Engineer: The target is antibiotic biosynthesis monooxygenase from Desulfovibrionaceae: METICVHVLFEARPGFGDRLAKVLLRLQDNSRKDSGCLQYDMHRLPDDPDQFMLYERWESQELLDAHLGAEHLAGVQKEMADVLVDKPLITIWNPLKGE

The starting minibinder is: RVETIVKFTRGGKPLFDLLLVTNGKDVVAWIWYYDLGVSDELIKKALPDMGEIIKRLRKNANDKKSVKKVIKEFNFKEYGVDVEPEMHN

Backbone model:
Amino acid sequence: METICVHVLFEARPGFGDRLAKVLLRLQDNSRKDSGCLQYDMHRLPDDPDQFMLYERWESQELLDAHLGAEHLAGVQKEMADVLVDKPLITIWNPLKGE
Amino acid sequence: RVETIVKFTRGGKPLFDLLLVTNGKDVVAWIWYYDLGVSDELIKKALPDMGEIIKRLRKNANDKKSVKKVIKEFNFKEYGVDVEPEMHN
Repeated sequence: METICVHVLFEARPGFGDRLAKVLLRLQDNSRKDSGCLQYDMHRLPDDPDQFMLYERWESQELLDAHLGAEHLAGVQKEMADVLVDKPLITIWNPLKGE
Repeated sequence: RVETIVKFTRGGKPLFDLLLVTNGKDVVAWIWYYDLGVSDELIKKALPDMGEIIKRLRKNANDKKSVKKVIKEFNFKEYGVDVEPEMHN
């Protein structure tokens, strides 16, 4: 069973950083309660308050699928479309494993 | 990294996109809204179907023909929307 590691970059429209931060914190709190969520941590760029980074870890694809179909996420994604410059940048990572 | 966008439109106007990101094994998705007036009822009806699309495409989310084939199995026209995949490398 391989952990799924996800990195997301969000860019708020100029001056919308505080508004985005509130939405992202709600997303963080709700996502941490979803079954299979191992990590869901929001970060804010110190030199640009409109840029944020999210790091996620999930137990399995099946549990990530359930999260991706959750109504709380769809509602937050709708709110975020009003404050984000564009689609978030999503990348999938593997943990760096020792031998 | 491959990014597939499944575009949902009504009367030629964009409503939202389903963004699919895959490494060939894992899939992550995001809904990007263009029309903030999209009704909650449409989203609630579409969410289970979008979840099934993601599930069926795990292995083939980077293949436009496979995405089109899976999308045809769902009746989005009943919701008054048209659906079309777009591939990005």

Analyst: Every structure and outcome here is a computed prediction, with no experimental measurement behind it.

Engineer: Is Met50Gln, in the binder's first helix, predicted to compromise recognition of the target?

Analyst: Yes, severely. Met50 has no lasting contact with the target, yet the mutant cannot be placed reliably. Perhaps the hydrophobic methionine supports the binder's own fold, which polar glutamine would do poorly.

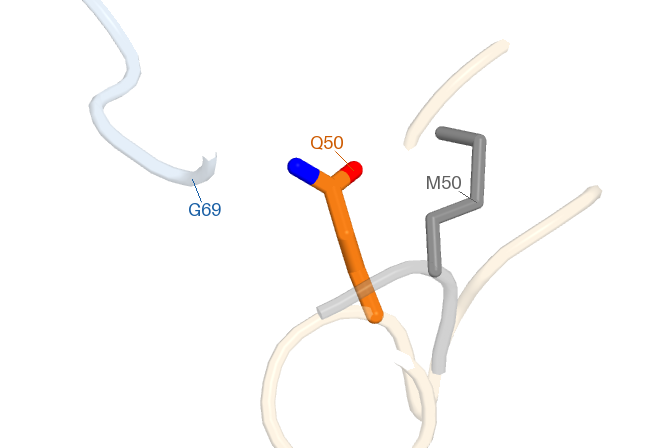
Met50Gln overlaid on the parent's pose near target Gly69, with the old side chain gray, the new one orange and the target blue. Each close-up shows one of several predicted models, with close polar atoms joined by dashes; the text follows the consensus of the predictions, so the two can differ.

Engineer: Claim: the Tyr33Asn mutant and the parent, our best design so far, are predicted to bind about equally. True or false?

Analyst: False; the mutant is predicted to bind far worse. Tyr33, on the binder's third strand, rests against target Gln77 and Lys78 and hydrogen-bonds to the backbone of target Ala74. Small, polar asparagine probably cannot cover that helical surface, and no dependable pose emerges.

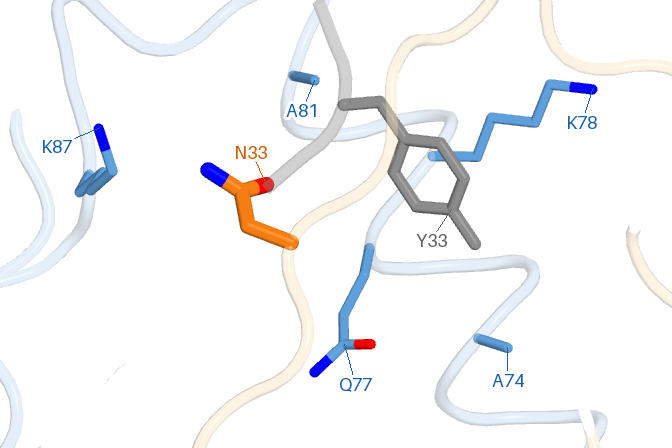
Tyr33Asn overlaid on the parent's pose, near target Ala74, Gln77 and Lys78.

Engineer: Would Thr4Tyr together with Tyr33Phe be expected to raise or lower binding?

Analyst: Neither; it likely stays about level, so we keep the parent. Position 4, on the first strand, makes no steady target contact either way. Phe33 gives up the hydrogen bond but still covers target Gln77 and Lys78, suggesting the ring matters more than the hydroxyl, though the paired swap clouds that.

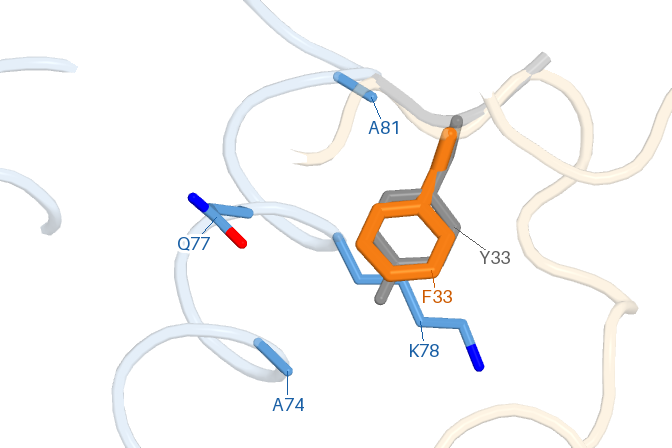
Tyr33Phe beside target Ala74, Gln77 and Lys78.

Engineer: Does Tyr33Arg bring stronger predicted binding?

Analyst: No, it weakens greatly, and the pose becomes uncertain. Arginine has length but no aromatic ring, and its positive charge may sit badly beside target Lys78.

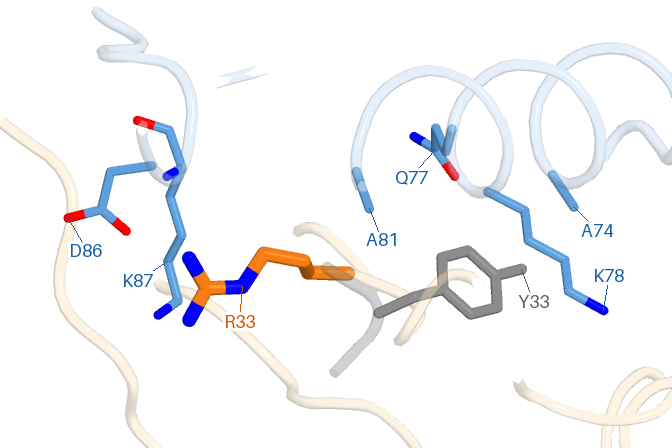
Tyr33Arg overlaid on the parent's pose, near target Gln77, Lys78 and Lys87.

Engineer: Does Asp26Asn compromise modelled recognition?

Analyst: No, recognition improves, and this becomes the parent. Asp26, in the loop before the third strand, touches target Ile4 and Ile92. Asn26 keeps Ile4, leaves Ile92 and hydrogen-bonds to target Gln61. A neutral amide plausibly suits these hydrophobic neighbors better than a charge, and it can also donate hydrogen bonds.

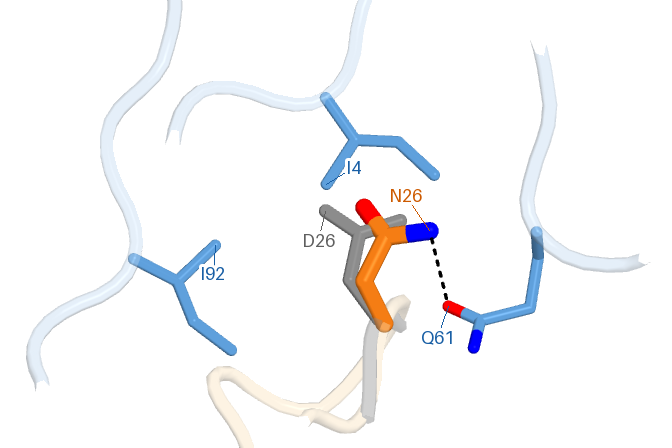
Asp26Asn among target Ile4, Gln61 and Ile92.

Engineer: Claim: Tyr34Phe is predicted to bind about as well as this parent. True or false?

Analyst: False; predicted binding is much worse. Tyr34, just past the third strand, hydrogen-bonds to target Lys87. Phenylalanine lacks only the hydroxyl, yet the binder has no trustworthy placement, so that bond may be an important anchor.

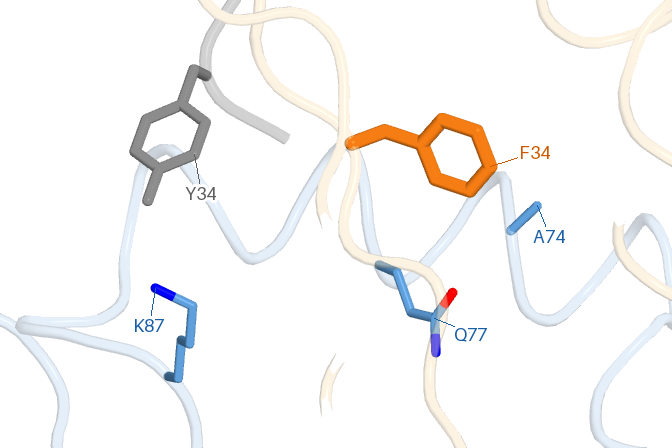
Tyr34Phe overlaid on the parent's pose, near target Gln77 and Lys87.

Engineer: Should we expect Val28Ala with Tyr33Phe to raise or lower binding?

Analyst: Raise it, most likely, and both swaps carry forward. On the third strand, Val28 touches target Val6, Ile90 and Ile92, while Ala28 reaches only Ile92. Position 33 keeps its contacts, and binder Trp30 gains target Ile90. A smaller residue might let the strand settle better, but neither swap can be credited alone.

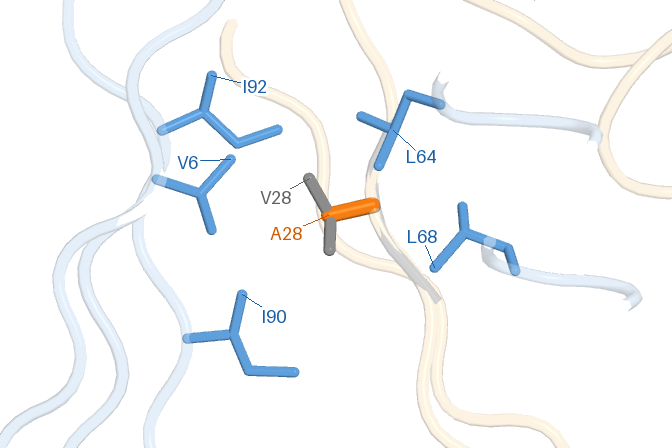
Val28Ala facing target Val6, Ile90 and Ile92.

Engineer: On this new parent, does Met50Gln give stronger predicted binding?

Analyst: No, it weakens sharply. Neither residue holds a steady target contact, but binder Leu36 loses target Asp82 and binder Leu47 loses target Glu71. That would fit an indirect effect on how the helix sits.

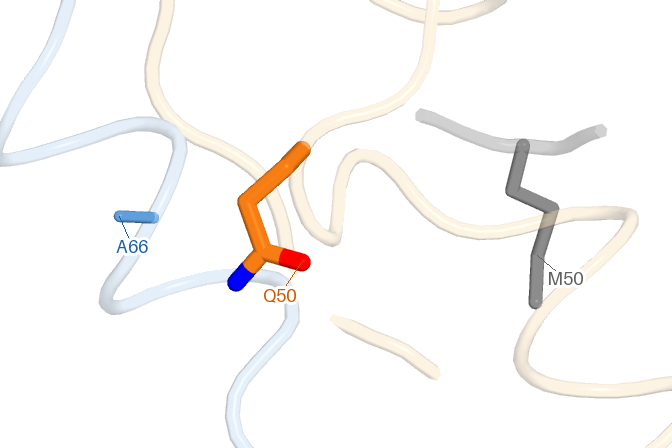
Met50Gln near target Ala66, with the parent overlaid on the mutant's pose.

Engineer: Is Phe33Leu predicted to compromise recognition?

Analyst: Yes, badly. Leucine retains target Lys78 but loses Gln77, and binder Leu36 loses its backbone hydrogen bond to Lys78. Hydrophobicity alone seems insufficient here; given the asparagine and arginine results, the site appears to want a broad, flat ring.

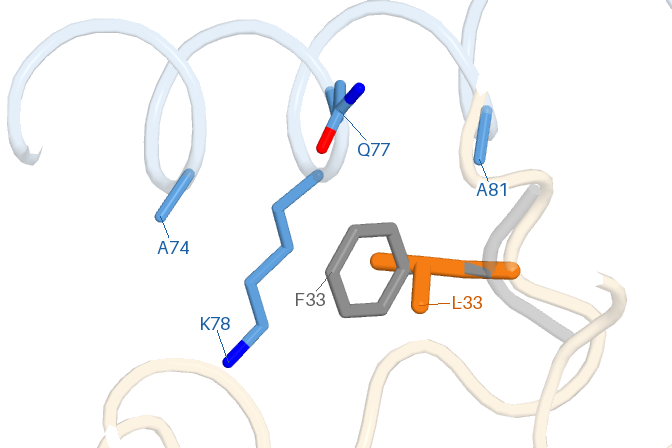
Phe33Leu beside target Gln77 and Lys78.

Engineer: Claim: Ala29Lys and the parent have about equal predicted binding. True or false?

Analyst: False; the mutant fares far worse. Ala29, on the third strand, touches target Leu68. Lysine keeps that and adds a salt bridge to target Asp65, but binder Lys44 and Leu47 both lose target Glu71. The long side chain may displace the neighboring helix, costing more than the bridge returns.

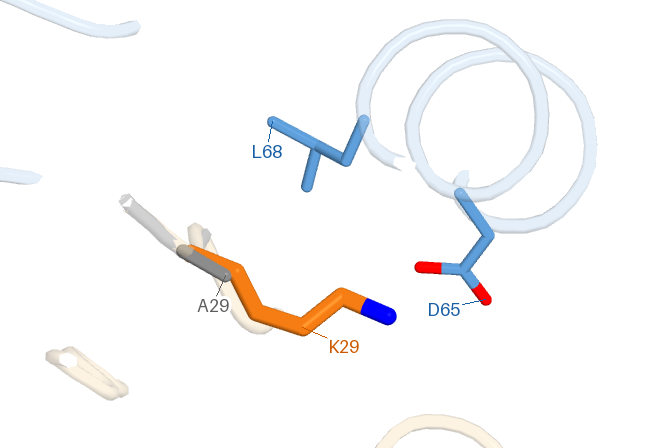
Ala29Lys with target Asp65 and Leu68.

Engineer: Would Ala28Arg be expected to raise or lower binding?

Analyst: Lower it, most likely. Beyond target Ile92, arginine reaches Val6, Leu64 and Ile90 and forms a salt bridge with Glu56. However, binder Lys44 and Leu47 again part from target Glu71. A bulky, charged group in this largely hydrophobic spot probably disturbs the overall fit.

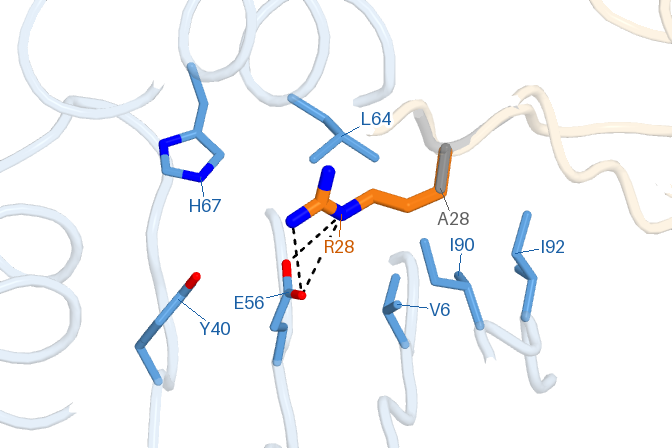
Ala28Arg among target Val6, Glu56, Leu64, Ile90 and Ile92.

Engineer: Does Leu47Ile strengthen predicted binding?

Analyst: No, it weakens. Leu47, in the first helix, lies against target Gly69, Glu71 and Ala74, and isoleucine loses Glu71. Branching closer to the backbone may give it the wrong shape for this surface.

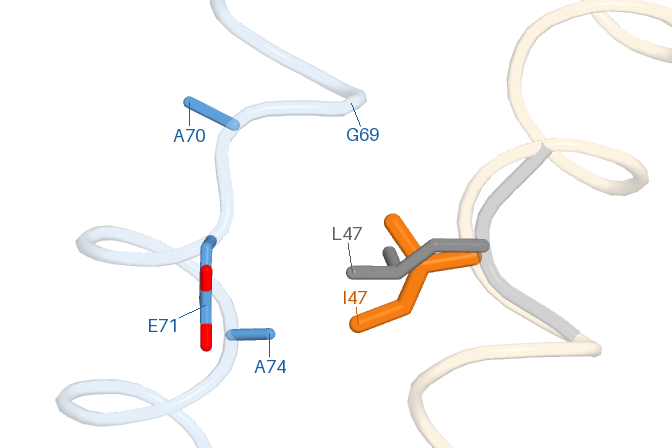
Leu47Ile against target Gly69, Glu71 and Ala74.

Engineer: Does Leu47Phe compromise modelled recognition?

Analyst: Yes, recognition suffers. The ring holds none of leucine's target contacts steadily, and binder Lys44 also loses target Glu71. With both replacements doing worse, leucine's particular shape seems to matter.

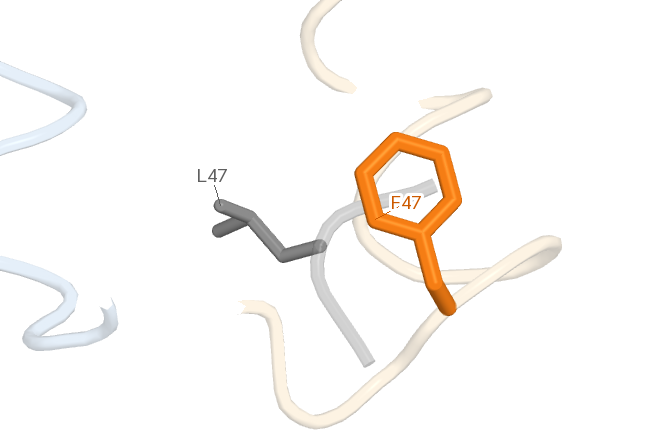
Leu47Phe, with the parent overlaid on the mutant's pose and no target residue close enough to draw.

Engineer: Claim: Val38Pro is predicted to bind about as well as the parent. True or false?

Analyst: False; predicted binding is worse. Val38, in the loop before the first helix, makes a backbone hydrogen bond to target Lys78, which Pro38 only grazes. Proline restricts the backbone and may pull the loop out of bonding position.

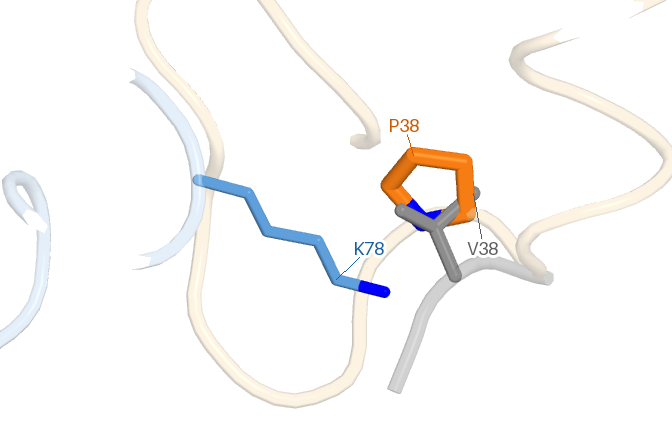
Val38Pro beside target Lys78.

Engineer: Would you expect Lys44Arg to raise or lower binding?

Analyst: Neither; it likely changes little, and the parent stays. Both side chains reach from the first helix to target Glu71, and arginine adds a salt bridge. Such pairs often yield little when water competes for the charges, which may apply here.

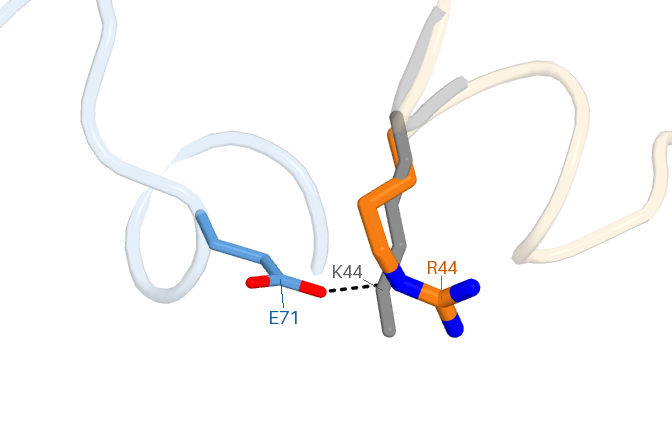
Lys44Arg beside target Glu71.

Engineer: Does Thr22Val produce stronger predicted binding?

Analyst: No, it weakens. Either residue, on the second strand, only brushes target Ile92. Nearby, though, binder Lys25 loses its salt bridge to target Glu2, and Asn26 its hydrogen bond to target Gln61. Threonine's hydroxyl may help organize that loop.

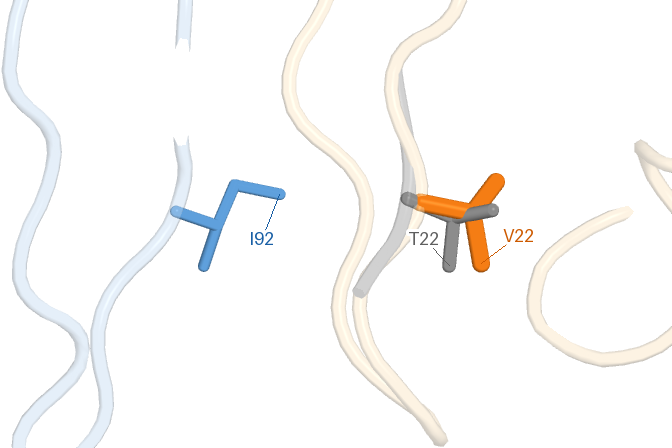
Thr22Val near target Ile92.

Engineer: Is Asn23Gly predicted to compromise recognition?

Analyst: Yes, it is. Asn23 rests on target Ile92, which glycine scarcely reaches, and the same links from binder Lys25 and Asn26 disappear. Glycine's flexibility may loosen this loop.

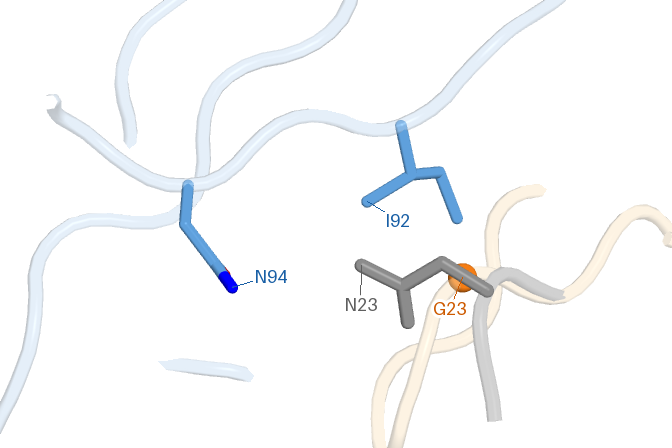
Asn23Gly near target Ile92 and Asn94.

Engineer: Claim: Asp49Leu and the parent are predicted to bind about equally. True or false?

Analyst: False; the mutant is predicted to bind better and becomes the parent. Neither residue steadily contacts the target, and binder Arg1 even loses a contact with target Thr91, so the interface doesn't explain the gain. Leucine favors helices more than aspartate does and might steady the first helix.

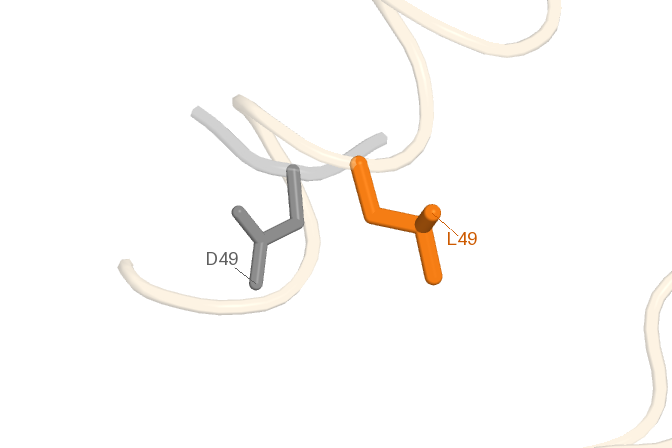
Asp49Leu, with no target residue close enough to draw.

Engineer: Would Glu41Lys with Met50Gln be expected to raise or lower binding?

Analyst: Lower it, most likely by a lot. Position 41, also in the first helix, makes no steady target contact either way. Met50 now touches target Leu68; glutamine keeps that and hydrogen-bonds to Leu68's backbone and target Gln77. Meanwhile binder Ala29, Ile31 and Leu36 lose target contacts. The swaps can't be separated here, but Met50Gln alone already does badly on earlier parents.

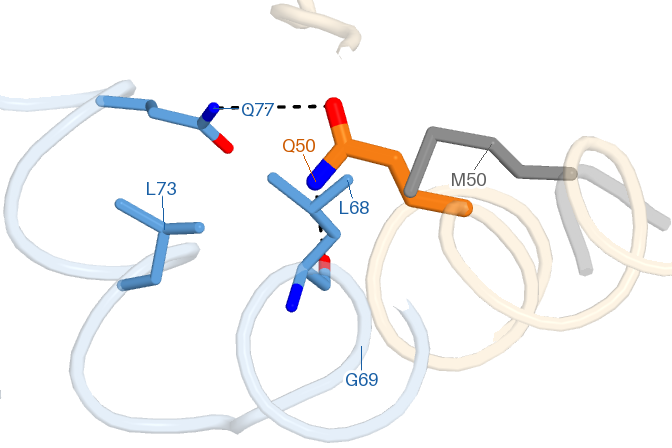
Met50Gln with target Leu68, Gly69 and Gln77.

Engineer: Which design comes out best overall?

Analyst: The one carrying Asp26Asn, Val28Ala, Tyr33Phe and Asp49Leu, predicted to bind far better than the start, with a confidently modelled interface: RVETIVKFTRGGKPLFDLLLVTNGKNVAAWIWFYDLGVSDELIKKALPLMGEIIKRLRKNANDKKSVKKVIKEFNFKEYGVDVEPEMHN

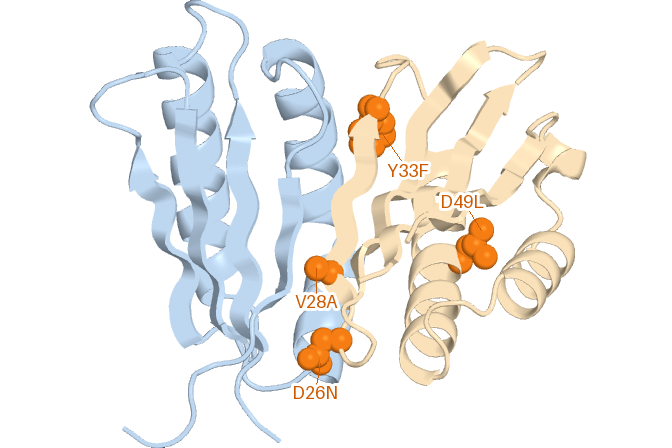
The final complex, with the target pale blue, the binder pale orange and the changed side chains as orange spheres.

Engineer: What does this target want from a binder?

Analyst: The predictions favor an interface built around the third strand and its flanking loops. They favor an aromatic ring at binder position 33 against target Gln77 and Lys78, tyrosine at 34 for target Lys87, and small residues at 28 and 29 facing target Ile92 and Leu68. Binder Trp30 covers target Phe10, Gln77, Met80 and Pro88, and Trp32 spans target Ala81 to Pro88, though neither is varied.

On one flank, they favor threonine at 22 and asparagines at 23 and 26, the latter bonding to target Gln61. On the other, they favor a loop whose backbone bonds to target Lys78 from 36 and 38. In the first helix, they favor lysine or arginine at 44, leucine at 47 and 49, and methionine at 50.

They disfavor long, charged side chains at 28, 29 and 33, glycine at 23, proline at 38 and glutamine at 50. Extra salt bridges or hydrogen bonds bring no predicted benefit in the mutants where they come at the expense of the surrounding fit.